# A nanobody against a DUF4259 domain-containing protein

The surface this nanobody covers is a patch of loops and neighbouring helices on a DUF4259 domain-containing protein from Corynebacterium. Nothing here has been made or tested, so all structures and binding effects are predictions.

Target sequence: MSNWDEFIFSEEDNADFLDELADLDGPDIAGALVDAVNVALREEQSGSVDYSVGLCAATVAAIWCGAPFSTATVADDHPFIRAHIGECPANLQEVALQLMDGEMERREDEEDLEAEGLETFVEALS

Starting nanobody: QVQLVESGGGLVQAGGTLKLSCAASGSIDSPVFLAWYRQAPGKQRELVASINLHMGPFYADSVKGRFTISKDNAENTLYLRMNSLKPEDTAVYYCKALAEEDDTFPVYWGQGTQVTVSS

A model of the two together, with the target as the first chain:
């Protein structure tokens, strides 16, 4: 059984998304995370790539807000994740929380048990 | 098993000074993020001040200029010096550490220390 961050970061599309951010500076990375979260908030289908990428972005935001996480390899491969811990912009935190609260509700309503520990990341955003 | 222990809280009059300490019961070899949070009765826990390895300290707007966060690496102790205290600073203060341990980044919390600022 995967932890939430292992689950969400293991998706190939999410790894590709994180790779695309590598050459941006901090404000541009934060902007890209906000954009991805907002796309997911408008998405009607929870199985879509855009929804998954948005959850990935929100998970990075939660880590920046001090969430514990279990994917040191991802943090090593994408140094911006570690570099901005403690520096989550308020607007990113707000939209990430909205998306993650929605995912918590969806998983409860649909009895989706595919990963553990999503609530820990939601707490960090709260 | 690492445990964080806060101390230095107490009752102080408005305008006063306190210095909070947070000591680890074991070794935290690679702290990534060290922080002080506070929680007033009936309110959510809020970030007060933090240190990460890459940037200088961060302070919440409500405490900026009055509070100073620091770390003593030799003593493995996190400090919060609180000057010009106000009644609205009354809360339980908690320390938090996010560490890098093998392939994971666990979080450790202290049990809290009470700060009461009388008017």
């Amino acid at each position: 059984m995967s932890n939430w961050d292992e689950f969400i970061f293991s998706e190939e599309d999410n790894a590709d998304f994180l790779d695309e951010l590598a050459d941006l500076d901090g404000p541009d990375i934060a902007g890209a995370l906000v954009d991805a979260v907002n796309v997911a908030l408008r998405e009607e289908q929870s199985g879509s790539v855009d929804y998954s990428v948005g959850l990935c972005a929100a998970t990075v935001a939660a880590i920046w807000c001090g969430a514990p996480f279990s994917t040191a390899t991802v943090a090593d491969d994408h140094p911006f994740i570690r570099a901005h811990i403690g520096e989550c912009p308020a607007n990113l935190q707000e939209v990430a929380l909205q998306l993650m609260d929605g995912e918590m509700e969806r998983r409860e309503d649909e009895e989706d048990l595919e990963a553990e520990g999503l609530e820990t990341f939601v707490e960090a955003l709260s | 098993q690492v445990q964080l222990v806060e101390s230095g809280g107490g009752l102080v009059q408005a305008g006063g000074t306190l210095k909070l300490s947070c000591a680890a019961s074991g070794s935290i070899d690679s702290p990534v993020f060290l922080a002080w949070y506070r929680q007033a009765p009936g309110k959510q826990r809020e970030l007060v001040a933090s240190i990460n390895l890459h940037m200088g300290p961060f302070y919440a707007d409500s405490v900026k200029g009055r509070f100073t966060i620091s770390k003593d690496n030799a003593e493995n102790t996190l400090y919060l010096r609180m000057n010009s205290l106000k009644p609205e600073d009354t809360a339980v203060y908690y320390c938090k550490a996010l560490a890098e341990e093998d392939d994971t980044f666990p979080v450790y919390w202290g049990q809290g220390t009470q700060v009461t600022v009388s008017s």

Residues are numbered sequentially along each chain, without an antibody numbering scheme. Every replacement is in the binder, and each variant is compared with the template, the best design so far.

## 1. V107F

Problem: Is V107F predicted to reinforce the interaction?

Solution: No, it likely undermines it. V107 in CDR3 rests against target P68, whereas the variant has no dependable placement. A phenyl ring may be too bulky here.

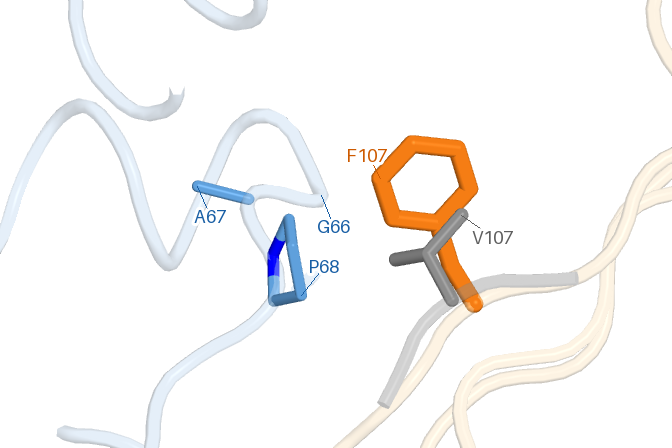
V107F near target G66, A67 and P68, with the old side chain gray, the new one orange and target residues blue. The close-ups each come from a single predicted structure, whose polar contacts are dashed; some don't hold up in repeat predictions, and the text doesn't count them.

## 2. F33Y, E100I, D103Q

Problem: Should we worry about predicted binding with F33Y, E100I and D103Q?

Solution: Yes, binding is predicted to worsen. F33 in CDR1 lies against target G66, I85 and G86. In CDR3, D103 shares a backbone hydrogen bond with target A72, and E100 forms a salt bridge with target R82, though near the like-charged D76. Isoleucine cannot supply that bridge, but the variant's position is uncertain and no single cause is isolated.

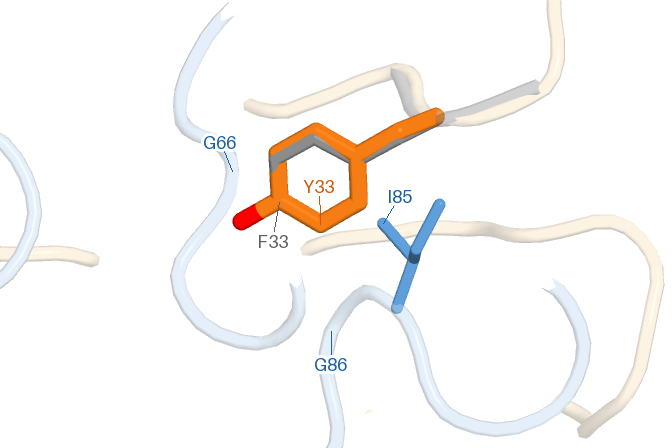
F33Y, overlaid on the template's pose, near target G66, I85 and G86.

## 3. N52T, M55E, F105Y

Problem: Does the N52T, M55E, F105Y variant lose predicted affinity?

Solution: Yes, modelled affinity falls. In CDR2, N52 hydrogen-bonds to the backbone of target I85, and M55 touches target E87. F105 in CDR3 nestles among target F69, A72, A75 and R82. No clear arrangement emerges afterwards. E55 might repel E87, but the three effects cannot be separated.

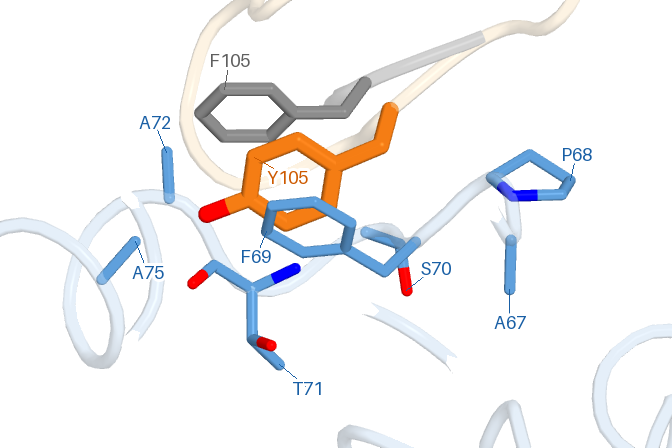
F105Y, overlaid on the template's pose, near target F69, A72 and A75.

## 4. V32W

Problem: Is the V32W variant expected to hold the target as well as before?

Solution: No, it is predicted to hold less well. V32 in CDR1 only grazes target R82 and I85. Tryptophan leaves the docking unresolved, perhaps because the gap cannot take an indole.

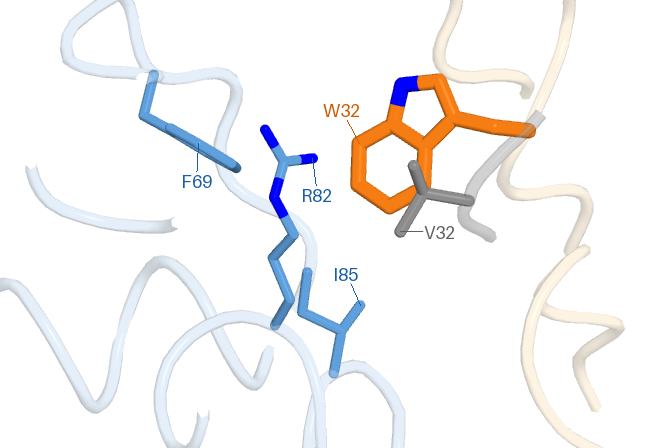
V32W near target F69, R82 and I85.

## 5. H54G, P57T, V107N

Problem: Evaluate the effect of H54G, P57T and V107N on predicted affinity.

Solution: Computed affinity decreases. In CDR2, H54 leans on target A83, while P57 has no lasting contact. Glycine removes a packing side chain, and N107 offers a polar amide to the nonpolar target P68. Either could matter, but the model cannot place this variant reliably.

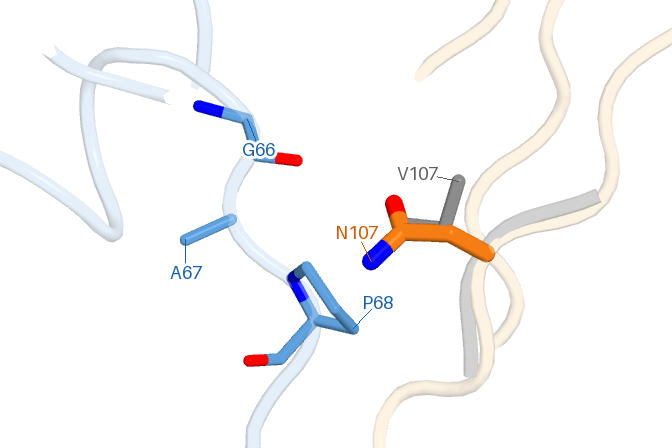
V107N, overlaid on the template's pose, near target G66, A67 and P68.

## 6. F105Q

Problem: Say whether the F105Q variant gains or loses predicted affinity.

Solution: It loses affinity in the model, along with a well-defined position. Glutamine could still make F105's backbone hydrogen bond to target F69, so the missing ring against target F69, A72, A75 and R82 is the likelier cause.

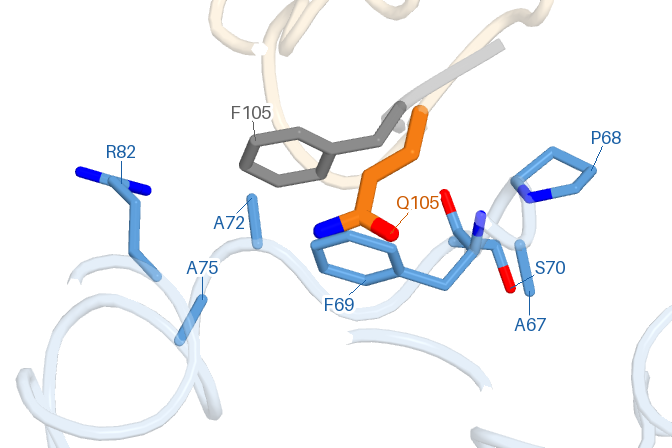
F105Q, overlaid on the template's pose, near target F69, A72, A75 and R82.

## 7. F105M

Problem: Is F105M predicted to reinforce the interaction?

Solution: No, it likely weakens it. Methionine is nonpolar but flexible, and no convincing fit replaces the ring's contacts around target F69. Hydrophobicity alone seems insufficient.

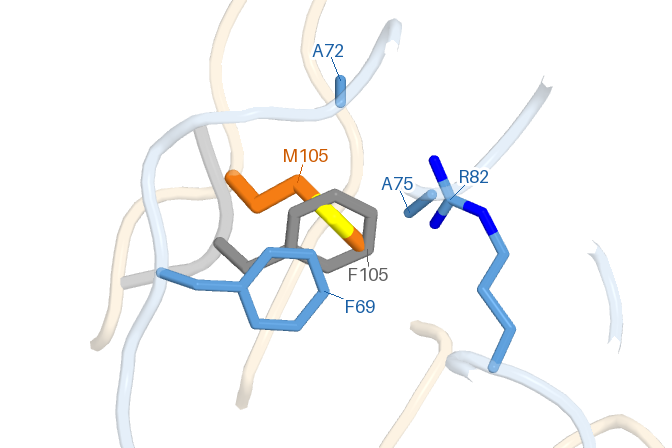
F105M near target F69, A72, A75 and R82.

## 8. K96L, L98F, D103E

Problem: Do K96L, L98F and D103E put predicted binding at risk?

Solution: Yes, weaker binding is expected. In CDR3, K96 hydrogen-bonds to the backbone of target G66, L98 touches target I85, and D103 pairs with the backbone of target A72. L96 lacks a side-chain donor and F98 adds bulk, but the complex is too uncertain to single out either.

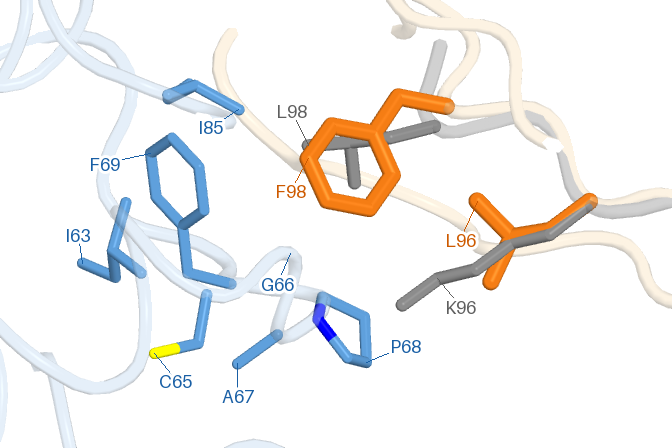
L98F and K96L, overlaid on the template's pose, near target G66, P68 and I85.

## 9. V32L, F105W, V107S

Problem: Does the V32L, F105W, V107S variant lose predicted affinity?

Solution: Yes, computed affinity drops, and the orientation becomes unclear. Larger side chains replace V32, beside target I85, and F105, against target F69. Serine offers target P68 less nonpolar surface than V107. Crowding and lost packing are both plausible.

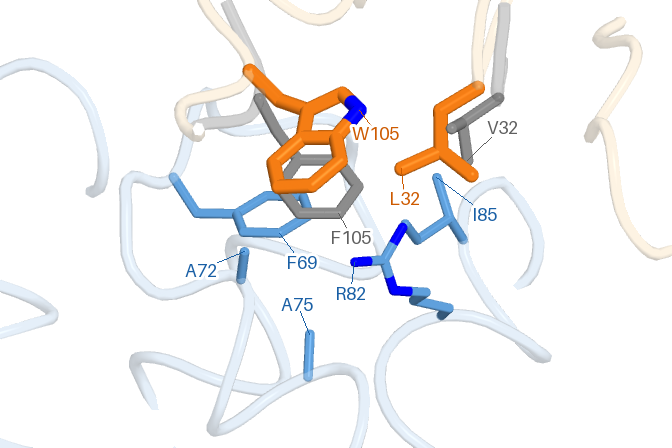
F105W and V32L near target F69, A72, R82 and I85.

## 10. F105L

Problem: Is the F105L variant expected to hold the target as well as before?

Solution: No, its modelled hold is weaker, with no settled docking. Like glutamine and methionine, leucine lacks a flat aromatic face, which the site between target F69, A72 and A75 appears to prefer.

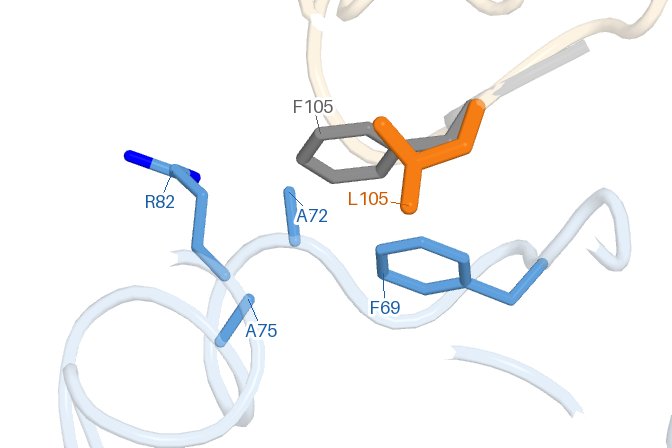
F105L, overlaid on the template's pose, near target F69, A72, A75 and R82.

## 11. T104H

Problem: Evaluate the effect of T104H on predicted affinity.

Solution: Predicted affinity decreases. T104 touches target S70, between two CDR3 residues that bond to the target's backbone. Histidine may disturb that close pairing, though its own contacts cannot be established.

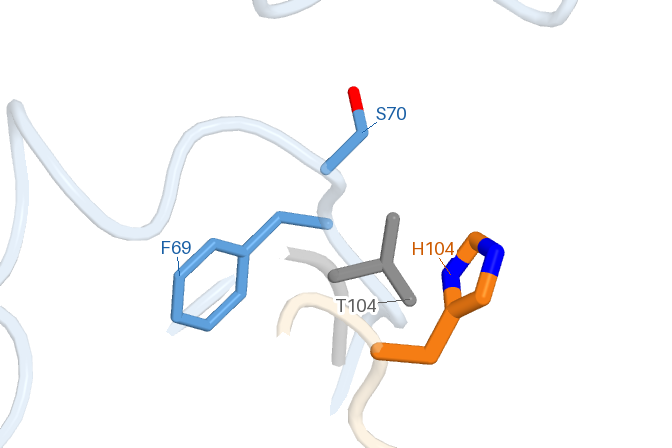
T104H near target F69 and S70.

## 12. F33W

Problem: Say whether the F33W variant gains or loses predicted affinity.

Solution: It gains greatly in the model and becomes the template. W33 meets the same target residues as F33: G66, I85 and G86. The contacts alone do not explain the gain, but a broader ring may better cover the backbone these glycines expose.

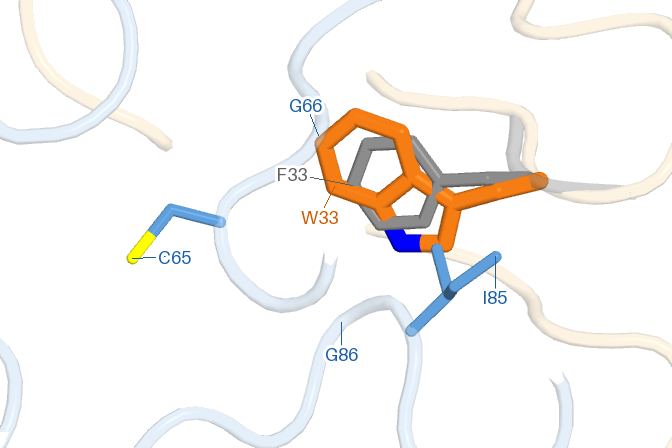
F33W near target C65, G66, I85 and G86.

## 13. L98I, D103E, F105I

Problem: Are L98I, D103E and F105I predicted to reinforce the interaction?

Solution: No, they likely undermine it severely, and no trustworthy complex results. The replacements reshape the side chain touching target I85, lengthen the acid beside target A72 and remove the ring against target F69. Losing that ring fits earlier results, although the other two may contribute.

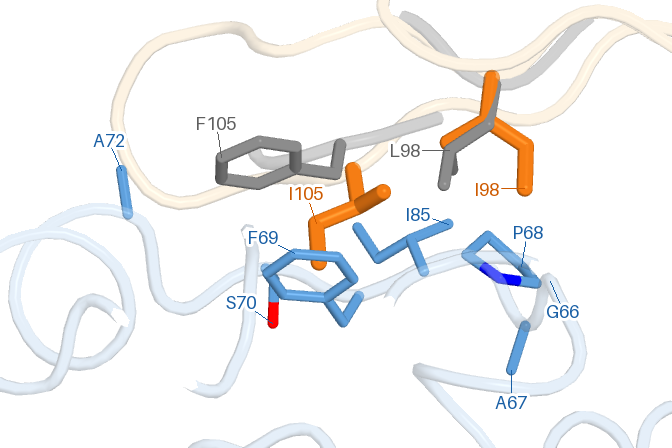
F105I and L98I, overlaid on the template's pose, near target P68, F69, A72 and I85.

## 14. G56Y, F58K, F105Y

Problem: Should we worry about predicted binding with G56Y, F58K and F105Y?

Solution: No, binding is predicted to improve greatly, and all three replacements join W33 in the template. CDR2 positions 56 and 58 previously had no consistent contact. Now Y56 lies against target E87, and K58 hydrogen-bonds to the backbone of target C88. Y105 keeps the backbone bond to target F69 and the packing with F69, A72 and A75, but no longer against R82.

Elsewhere, N52 gains a hydrogen bond to target E87, H54 gains one to the backbone of target A83, and L98 reaches target G66. W33 loses target G86, M55 leaves target E87, and E100 is no longer close to target D76. The wider CDR2 contact is a plausible explanation, but no replacement is isolated, and F105Y also appears in the weaker variant 3.

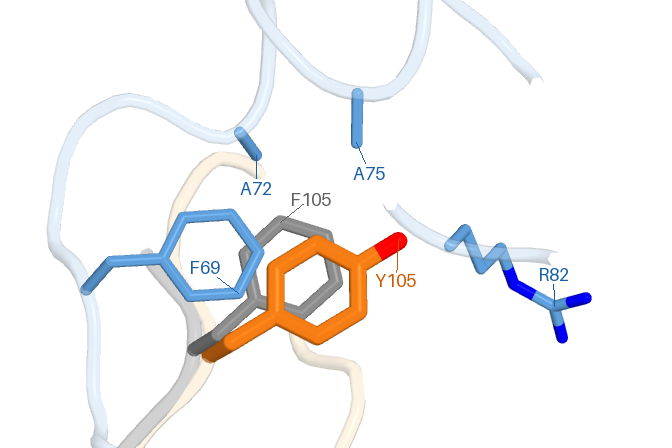
F105Y near target F69, A72, A75 and R82.

## 15. L98M, E100W, Y105W

Problem: Does the L98M, E100W, Y105W variant lose predicted affinity?

Solution: Yes, the computed loss is large, and the binder's placement becomes doubtful. M98 alters the side chain touching target G66, P68 and I85. W100 cannot form the salt bridge to target R82, and W105 may crowd target F69. Their shares of the loss are unknown.

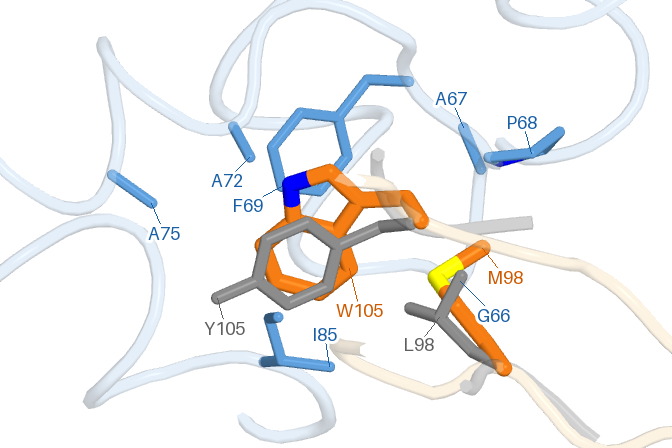
Y105W and L98M, overlaid on the template's pose, near target P68, F69, A72 and I85.

## 16. W33I

Problem: Is the W33I variant expected to hold the target as well as before?

Solution: No, it is predicted to hold far less well. The template's W33 spans target C65, G66 and I85. Isoleucine yields no reliable fit, probably because a small branched side chain cannot cover that surface.

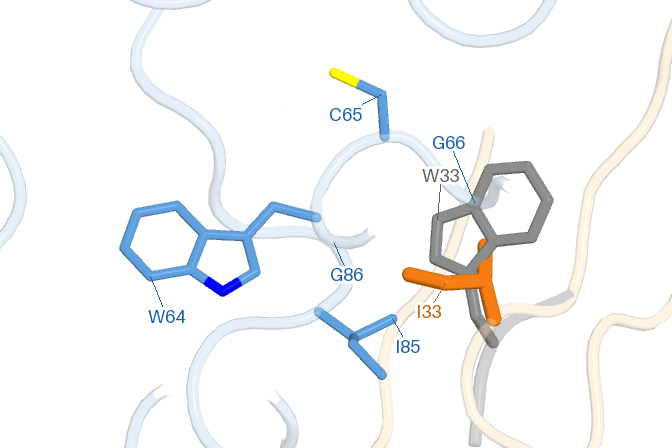
W33I, overlaid on the template's pose, near target C65, G66 and I85.

## 17. L98I

Problem: Evaluate the effect of L98I on predicted affinity.

Solution: Predicted affinity decreases sharply. L98 fits against target G66, P68 and I85, while its isomer leaves the binding arrangement undetermined. With size and polarity essentially unchanged, shape or backbone preference is the likely cause.

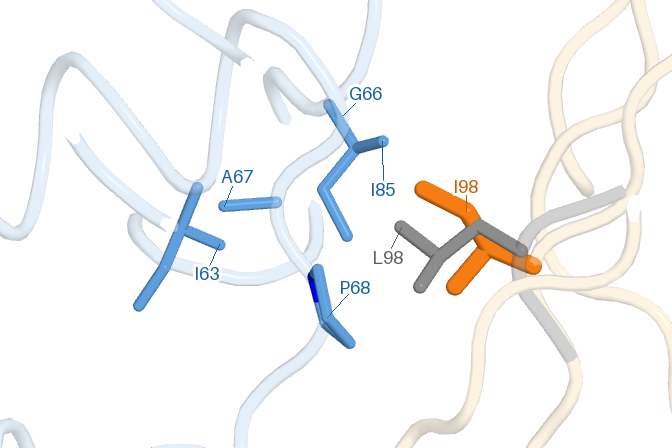
L98I near target G66, P68 and I85.

## What this target wants

The best design is variant 14, carrying F33W, G56Y, F58K and F105Y. Its interface is modelled with confidence, and it is predicted to bind far better than the starting nanobody.

Final sequence: QVQLVESGGGLVQAGGTLKLSCAASGSIDSPVWLAWYRQAPGKQRELVASINLHMYPKYADSVKGRFTISKDNAENTLYLRMNSLKPEDTAVYYCKALAEEDDTYPVYWGQGTQVTVSS

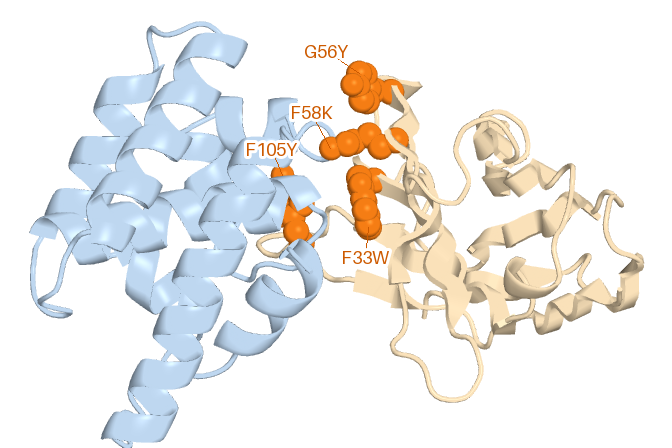
The final complex, with the target pale blue, the binder pale orange and the side chains that differ from the start as orange spheres.

The predictions favor tryptophan at binder position 33, over target C65, G66 and I85, and phenylalanine or tyrosine at 105, against target F69, A72 and A75. They favor leucine at 98 and the compact V32, T104 and V107.

Around this core, the favored design pairs the backbones of binder D103 and Y105 with target A72 and F69, and keeps the salt bridge from E100 to target R82. In CDR2, N52, H54 and K58 hydrogen-bond to the target's backbone, while Y56 covers target E87. Apart from position 105, these residues are varied only in combinations, so their individual value is less certain.

The predictions argue against isoleucine at 33 or 98, non-aromatic side chains at 105, and the bulky replacements V32W, T104H and V107F.